Q: The target is a bacterial transcriptional regulator, possibly one domain of it. What are the two sequences?

The target's sequence: MPSQAVMKPTAVPTRRAVLDTLKCEGRAEVRALADAIGVSGVAVRQHLLALEAEGLVAAEDEARPKGRPVKLYRLTEAAARYFPDAHAELTVGLLGSMRQAFGEAGLNRLLSVRGREQADEYLTRMAGATDLRARLDSLAAIRTEEGYMAEIREAPGGGFLLIENHCPICRAAAACSGLCEAELQVFRRALGDRVRVERTDHILAGARRCAYRVTE

The 63-residue minibinder at the start: QPLSYEERFVALSRKAMRLLKEYKGKLSVYEIAEKLYEETKDTSGFTREQAKIMVAFLHHLMQ

Here is the predicted structure of the unmutated complex.
Amino acid sequence: MPSQAVMKPTAVPTRRAVLDTLKCEGRAEVRALADAIGVSGVAVRQHLLALEAEGLVAAEDEARPKGRPVKLYRLTEAAARYFPDAHAELTVGLLGSMRQAFGEAGLNRLLSVRGREQADEYLTRMAGATDLRARLDSLAAIRTEEGYMAEIREAPGGGFLLIENHCPICRAAAACSGLCEAELQVFRRALGDRVRVERTDHILAGARRCAYRVTE
Amino acid sequence: QPLSYEERFVALSRKAMRLLKEYKGKLSVYEIAEKLYEETKDTSGFTREQAKIMVAFLHHLMQ
């Protein structure tokens, strides 16, 4: 069972909270944003208008079976500067250097060795978690510290979804698919042999973000 | 018995990661790479440049 810690609202500016919420939800209407952030719909709408004028969000209407169409907002590509892919150019260069020095096999071997070390570090940090949900919550917290904006949801049909709303190494992963495979193996090792982990959404295959289905 | 290429690669990689952790904030990445090479040059079979590239890459991955 997770800790019964007291929940407190974040102290982030509302403008930033709108950007973060849209990043996590993909698309959202004003009421959903207001509820998620804990401010008025008027305040949210004012920020959305400013962000739209800056080209950072876009709106579309979605028809409803009943009532008026609802206006849904989403981030544009221009908003990417608020969710950085840190050191991408240097990392891509180092991938090339690794291939030249050790070959593709050597690069993949190094990724495997590092992945095992990373999984062991995760296991140590997750050691206080006693059930699968608690272990996933701990893992998501670690991944969020590392920039992946991770969250856990219950999956339709059973199990959980591990969702990573941002990939801070996305350009490097486009240059080396072994990075994404190493990440999957890290999760498998960190969650253990009694848990199945399968990638269900892959940002490099066109999905909005990466997601993994986790089942016992 | 001599170690295989794979065994030497794994050993070098693990030592690189240990040095990066141990000397974080104490030595530069360049100094760590030189230390790795000097401590392993008689046994690893890898060049100074290979050690440098490996340490630089691992440093990035471990950020």
């Amino acid at each position: 069972m997770p800790s019964q810690a007291v929940m407190k609202p974040t102290a982030v500016p509302t403008r930033r909270a709108v950007l973060d919420t849209l990043k996590c939800e993909g698309r959202a209407e004003v009421r959903a944003l207001a509820d998620a952030i804990g401010v008025s719909g008027v305040a949210v709408r004012q920020h959305l208008l400013a962000l739209e004028a800056e080209g950072l969000v876009a709106a579309e209407d979605e028809a409803r079976p009943k009532g008026r169409p609802v206006k849904l907002y989403r981030l544009t590509e221009a908003a990417a500067r608020y969710f950085p892919d840190a050191h991408a150019e240097l990392t891509v260069g180092l991938l090339g250097s690794m291939r030249q020095a050790f070959g593709e096999a050597g690069l993949n071997r190094l990724l495997s060795v590092r992945g095992r070390e990373q999984a062991d570090e995760y296991l140590t940090r997750m050691a206080g978690a006693t059930d699968l949900r608690a272990r996933l919550d701990s893992l998501a917290a670690i991944r969020t510290e590392e920039g992946y904006m991770a969250e856990i949801r219950e999956a339709p049909g059973g199990g959980f979804l591990l969702i990573e709303n941002h990939c801070p190494i996305c350009r490097a992963a486009a240059a080396c698919s072994g990075l994404c495979e190493a990440e999957l193996q890290v999760f498998r090792r960190a969650l253990g042999d009694r848990v199945r982990v399968e990638r269900t959404d892959h940002i490099l295959a066109g999905a909005r973000r990466c997601a993994y289905r986790v089942t016992e | 018995q001599p170690l295989s290429y794979e065994e030497r690669f794994v050993a070098l990689s693990r030592k690189a990661m240990r040095l990066l952790k141990e000397y974080k904030g104490k030595l530069s990445v360049y100094e760590i790479a030189e230390k790795l090479y000097e401590e392993t040059k008689d046994t690893s079979g890898f060049t100074r440049e290979q050690a440098k590239i490996m340490v630089a890459f691992l440093h990035h991955l471990m950020q």

A: Structures and binding outcomes here are all computed estimates, and only experiments could confirm them.

Q: The first round makes two substitutions in the starting design: Glu6Asp in helix 1 and Ala56Leu in helix 3. What do they do?

A: Together they are computed to be favorable, a plain gain. Glu6 forms a salt bridge with target Arg109, while the shorter Asp6 hardly reaches it. Ala56 makes only marginal contact with target Leu94, and Leu56 rests firmly against it. Nearby, binder Arg14 moves from a like-charged neighbor, target Arg116, to a salt bridge with target Glu117. The larger nonpolar side chain at 56 may help, though the pair isn't separated. Both substitutions are kept in the current lead.

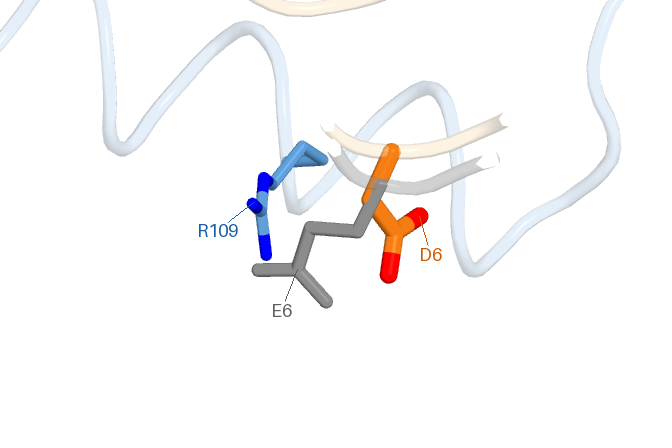
Close-up of Glu6Asp, with the old side chain in gray, the new one in orange and target Arg109 in blue. Throughout, dashed lines are the polar contacts of just the one model drawn; the description keeps to bonds found in a majority of the models.

Q: The second round tries Asp6Gln in helix 1 with Gln50Met in helix 3. How does the pair fare?

A: Predicted binding is far weaker, and the current lead stays. Before the change, Asp6 sits at the edge of target Arg109, while the Gln50 side chain hydrogen-bonds to the backbone of target Ala101 and lies against target Phe102. The model finds no dependable placement for the variant, so its new contacts can't be described. Gln6 lacks the negative charge that could attract Arg109, which may contribute, but Met50 could equally be responsible.

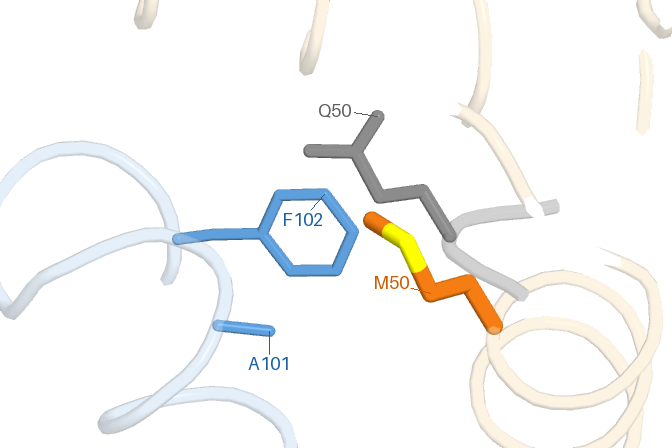
Close-up of Gln50Met, showing target Ala101 and Phe102.

Q: What about Met17Leu in helix 1 and Met54Tyr in helix 3?

A: The modelled interaction gets much weaker, so neither is adopted. In the current lead, Met17 touches target Val113, Arg114 and Glu117, and Met54 lies on target Phe102 and Leu110. No trustworthy arrangement emerges for the variant. Leu17 remains nonpolar, whereas Tyr54 brings a bulky ring and a polar hydroxyl to a largely nonpolar spot. That may fit poorly, but the round can't assign blame.

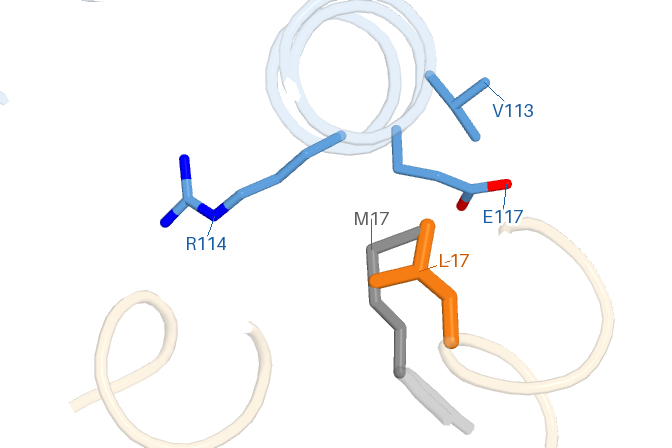
Close-up of Met17Leu, showing target Val113, Arg114 and Glu117.

Q: Next come Val10Thr in helix 1 and Gln63Met in the loop at the chain's end. Does either addition matter?

A: As a pair, they leave predicted binding about unchanged, and the current lead stays as it is. Val10 only grazes target Val113, while Thr10 makes fuller contact. Gln63 has no steady partner, and Met63 reaches target His87. Binder Leu61 also gains target Leu179, but binder Met62 loses target Arg114. These gains and losses may simply offset one another.

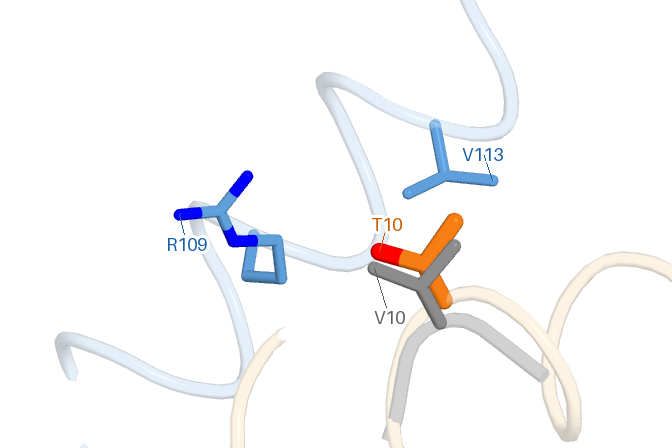
Close-up of Val10Thr, showing target Arg109 and Val113.

Q: This round joins Arg14Glu in helix 1 to Phe57Met in helix 3. One reverses a charge, the other removes an aromatic ring. What is the result?

A: Again there is essentially no change in predicted binding, and the current lead is retained. Arg14 gives up its salt bridge with target Glu117, and Glu14 just brushes target Val113. Phe57 fills a nonpolar patch formed by target Leu94, Leu95, Met98, Leu107, Leu110 and Leu111. Met57 loses Leu107 and Leu111 but keeps the others, while binder Leu61 picks up Leu111. Met is also nonpolar, which may be why much of this contact survives.

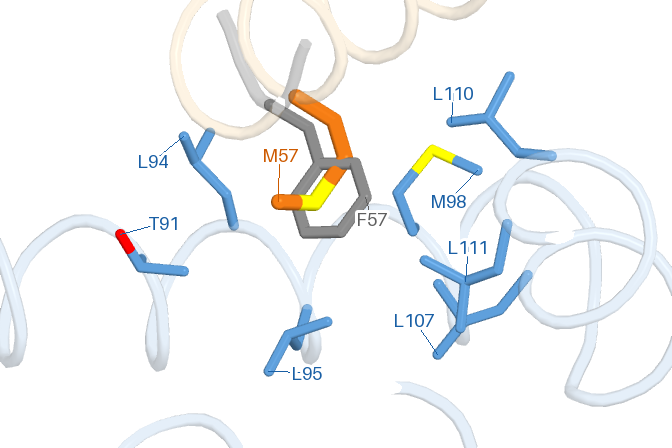
Close-up of Phe57Met, showing target Thr91, Leu94, Leu95, Met98, Leu107, Leu110 and Leu111.

Q: Now two substitutions in helix 1: Val10Trp and Lys21Arg. Are larger side chains welcome here?

A: This pair is computed to be strongly unfavorable, and the current lead stands. Val10 starts with slight contact to target Val113. Lys21 forms salt bridges with target Glu117 and Glu121, although target Arg114, a like charge, is also close. The variant has no reliable modelled pose. Arg21 preserves the positive charge, while Trp10 is far bulkier than Val10. Crowding at position 10 is therefore a possible cause, not an isolated one.

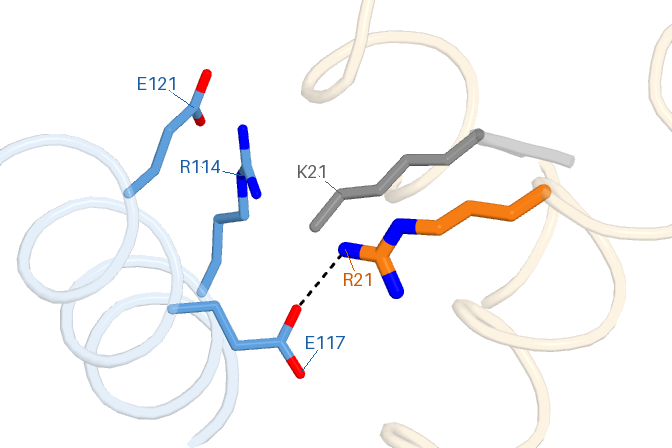
Close-up of Lys21Arg, showing target Arg114, Glu117 and Glu121.

Q: How do Arg14Ser in helix 1 and Gln50Asp in helix 3 perform?

A: Predicted binding is much weaker, and both are dropped. The substitutions replace Arg14, which pairs with target Glu117, and Gln50, which bonds to the Ala101 backbone and touches Phe102 on the target. The variant's pose is too uncertain to show what replaces those contacts. Ser14 can't form the salt bridge, yet Glu14 also lacked it in a round with no net change. Losing that bridge alone is thus a doubtful explanation, and the cause stays open.

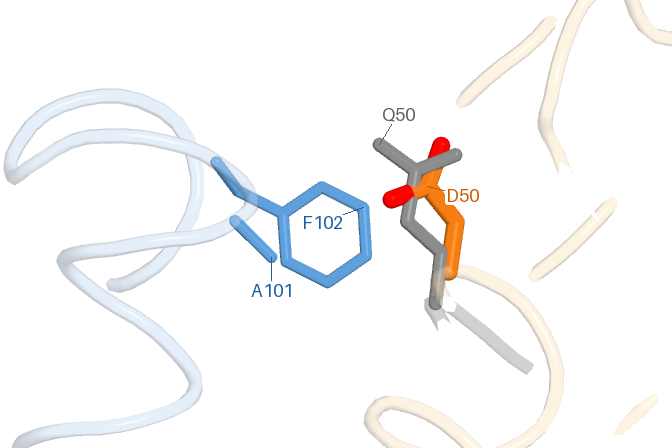
Close-up of Gln50Asp, showing target Ala101 and Phe102.

Q: Two helix 3 positions change next: Ile53Phe and Leu56Ala, the second restoring the starting residue. What happens?

A: The modelled interaction becomes far weaker, so the current lead keeps Ile53 and Leu56. Ile53 lies against target Ser97 and Met98, but Phe53 retains only Ser97. Leu56 covers target Leu94, and Ala56 barely meets it. Arg14 also comes near the like-charged target Arg116. Reduced nonpolar contact probably contributes, but the two substitutions can't be ranked.

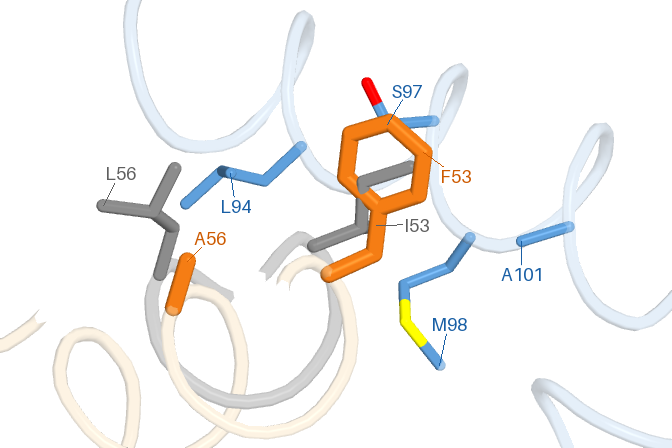
Close-up of Ile53Phe and Leu56Ala, showing target Leu94, Ser97, Met98 and Ala101.

Q: What if helix 1 takes Val10Ile while helix 3 takes Met54Val?

A: The combination is computed to be unfavorable, by a plain margin, and isn't carried forward. Ile10 improves on Val10's marginal contact by meeting target Arg109 and Val113. Val54, however, holds Phe102 and loses Leu110, both of which Met54 touches. Gln50 also loses its hydrogen bond to the Ala101 backbone, despite new contacts from Leu58 to target Arg114 and from Leu61 to target Leu179. The shorter Val54 may leave too little nonpolar contact.

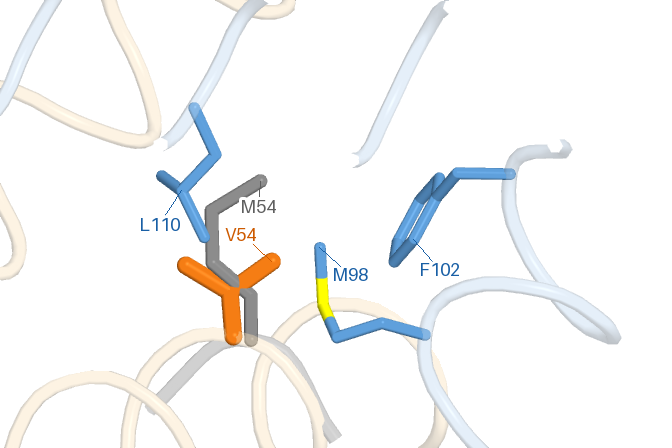
Close-up of Met54Val, showing target Met98, Phe102 and Leu110.

Q: The following round pairs Arg14Lys in helix 1 with Gln50Gly in helix 3. Is keeping the positive charge at 14 enough?

A: No, not in this combination: predicted binding is far weaker, and the current lead remains. Lys14 is positive but loses the salt bridge with target Glu117, leaving a faint contact with Val113. Gly50 has no side chain to bond to the Ala101 backbone, and its contact with Phe102 is only slight. Losing the cover over Phe102 may matter, though Lys14 changes at the same time.

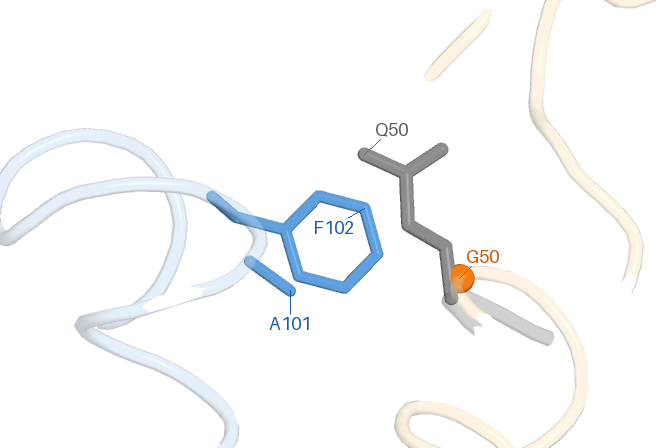
Close-up of Gln50Gly, showing target Ala101 and Phe102.

Q: Position 50 changes again, to Glu, together with Ser13Val in helix 1. How does Ser13Val plus Gln50Glu compare?

A: Predicted binding is plainly stronger, and both enter the current lead. Ser13 hardly touches target Leu110 and Val113, whereas Val13 rests on both. Glu50 keeps contact with Phe102 but loses the hydrogen bond to the Ala101 backbone. Leu61 gains a hydrogen bond from its backbone to target Arg114, while Met62 loses contact with that residue. Val13's better nonpolar match is a likely contributor; the contacts don't show an obvious advantage for Glu50.

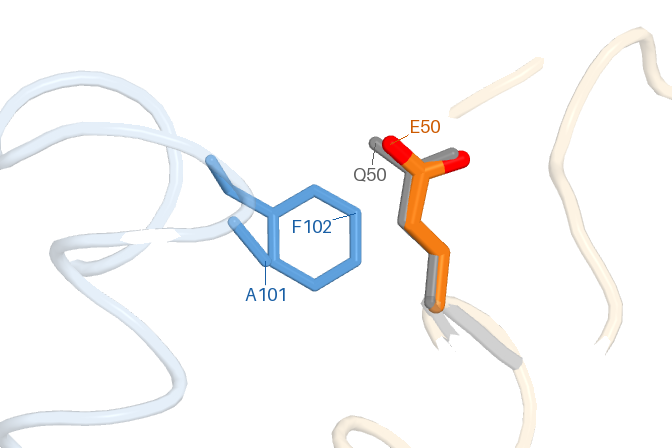
Close-up of Gln50Glu, showing target Ala101 and Phe102.

Q: With Val13 in place, the next substitutions are Val13Ile in helix 1 and Phe57Ile in helix 3. Do these nonpolar swaps work?

A: They make the modelled interaction plainly weaker, so Val13 and Phe57 stay. Ile13 retains target Leu110 and Val113. Ile57 holds Leu94 and Leu95 but loses Phe57's contacts with Met98, Leu107 and Leu110. Elsewhere, Phe9 loses Leu110 and Met54 loses Phe102. Ile is smaller than Phe and may fill the patch less completely, although Ile13 hasn't been tested alone.

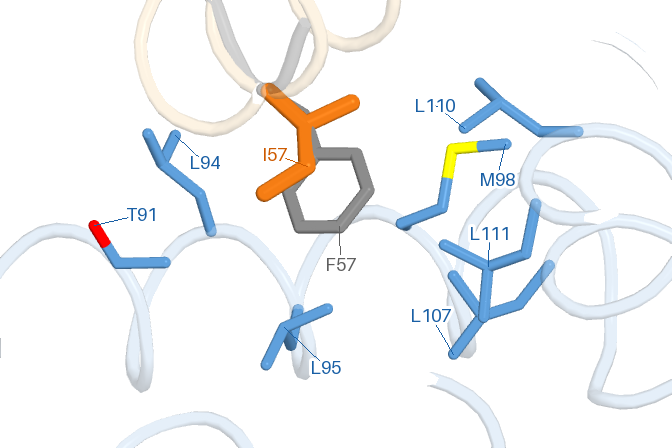
Close-up of Phe57Ile, showing target Thr91, Leu94, Leu95, Met98, Leu107, Leu110 and Leu111.

Q: Position 57 is tested once more, with Phe57Asn in helix 3 and Val10Pro in helix 1. What is predicted?

A: A large loss of binding, leaving the current lead unchanged. Val10 contacts target Val113, and Phe57 occupies the patch around Leu94, Leu95, Met98, Leu107 and Leu110. The variant yields no settled pose from which to read replacement contacts. Polar Asn57 is probably a poor match for those nonpolar residues, but Pro10 could also disturb helix 1, so the effects remain tangled.

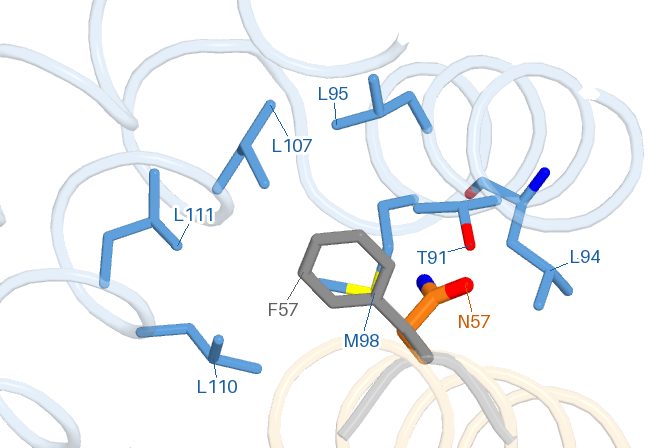
Close-up of Phe57Asn, with the variant laid onto the earlier design's pose, showing target Thr91, Leu94, Leu95, Met98, Leu107, Leu110 and Leu111.

Q: How about Phe9Leu in helix 1 and Leu61Glu in helix 3?

A: They are computed to be highly unfavorable together, and neither is kept. Phe9 touches target Phe102, Gly106, Arg109 and Leu110; Leu9 loses the last of these. Leu61 contacts Arg114 and Leu179 and bonds to Arg114 through its backbone. Glu61 still touches Arg114 but loses that bond and Leu179. Arg14's salt bridge with Glu117 disappears too, while Asp6 gains contact with Arg109. Less nonpolar contact may explain part of the loss.

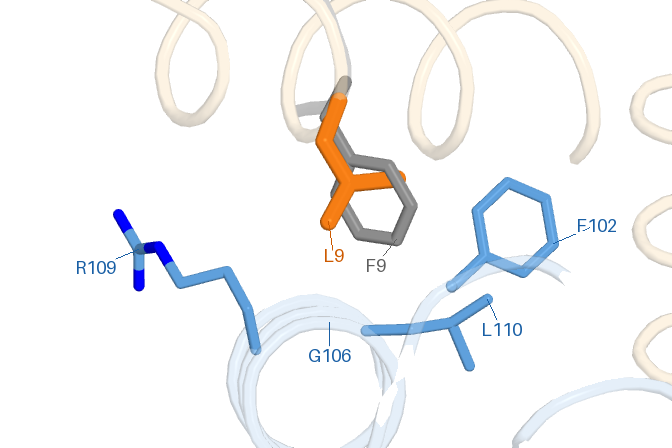
Close-up of Phe9Leu, showing target Phe102, Gly106, Arg109 and Leu110.

Q: Helix 3 now receives Met54Phe and His60Asn. Could an aromatic ring and a new polar group help?

A: Predicted binding is much weaker, and the current lead is left alone. Yet Phe54 touches target Met98, Phe102 and Leu110, more than Met54's contact with Phe102 alone. His60 meets target Leu90 and Leu94; Asn60 keeps Leu90, loses Leu94 and hydrogen-bonds to Thr91. Asp6 gains Arg109, while Met17 loses Val113. These contacts don't explain so large a decline.

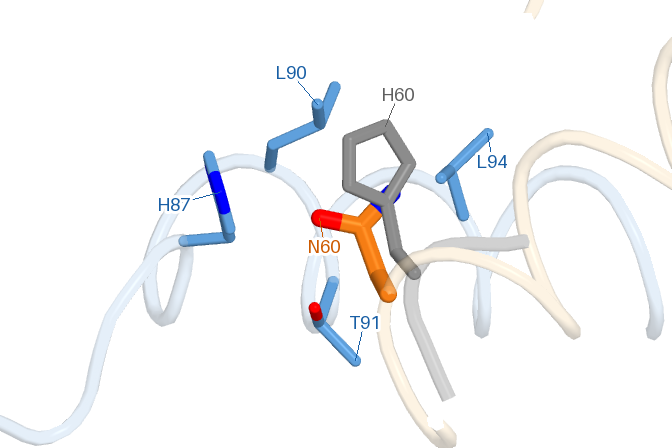
Close-up of His60Asn, showing target His87, Leu90, Thr91 and Leu94.

Q: Finally, Met17Leu returns in helix 1, now paired with His60Ser in helix 3. Does this combination change the picture?

A: It does: the pair is computed to be favorable, a plain improvement, and becomes the current lead. Leu17 keeps target Arg114 and Glu117 but gives up Val113. Ser60 trades His60's contacts with Leu90 and Leu94 for contact with Thr91 and hydrogen bonds to it, including one from the Ser60 backbone. Phe57 also gains Thr91, while Leu61 loses its backbone bond to Arg114. Small, polar Ser60 may suit Thr91 well, but Leu17's share is unknown.

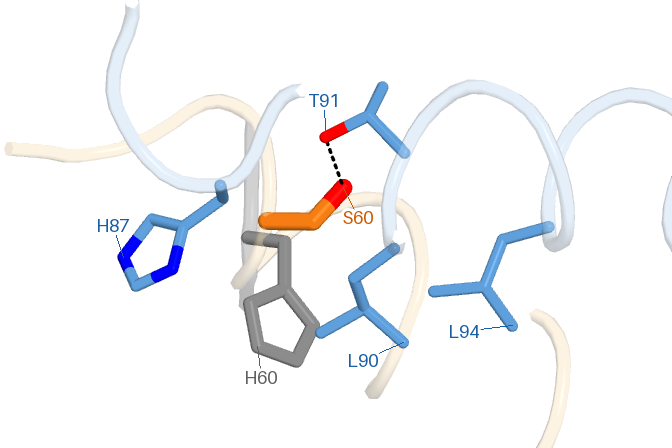
Close-up of His60Ser, showing target His87, Leu90, Thr91 and Leu94.

Q: Which design is best overall, and how does it compare with the start?

A: The last one, carrying Glu6Asp, Ser13Val, Met17Leu, Gln50Glu, Ala56Leu and His60Ser. Its predicted binding is far stronger than the starting design's.

The final binder's sequence: QPLSYDERFVALVRKALRLLKEYKGKLSVYEIAEKLYEETKDTSGFTREEAKIMVLFLHSLMQ

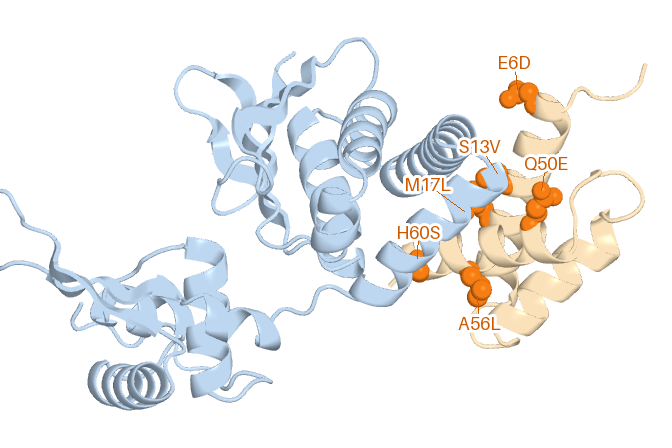
The whole final complex, with the target in pale blue, the binder in pale orange and the side chains that differ from the start as orange spheres.

Q: What does this target want from a binder?

A: The predictions favor a broad nonpolar core with selected polar contacts around it. Phe57 is central, facing target Leu94, Leu95, Met98, Leu107, Leu110 and Leu111. Met57 is tolerated in one pairing, while the rounds with Ile57 and Asn57 lose ground. Phe9, Ile53 and Met54 extend this surface. Keeping them is the safer choice, since every round that changes one ends weaker, though always with a partner substitution.

Leu56 is favored for covering target Leu94, and Val13 for meeting Leu110 and Val113. At position 10, modest Val is a sound default: Thr is neutral in its pairing, while rounds with Ile, Trp or Pro do worse. Leu17 appears in both a losing and a winning pair, so its value depends on context or partner.

Around the edge, an acid at 6 suits target Arg109, and Lys21 suits Glu121. Arg14 can pair with Glu117, but the neutral round with Glu14 argues against treating that bridge as essential. Position 50 favors Glu, which keeps contact with Phe102 even without the Ala101 bond; Met, Asp and Gly all appear in much weaker pairs. Ser60 looks promising beside Thr91, but Asn60 shows that a hydrogen bond there doesn't guarantee a gain.

The main things to avoid are polar groups in the Phe57 patch, lost nonpolar cover at 56, and bulk at 10 or 54. Because substitutions come in pairs, these are preferences to test singly, not settled rules.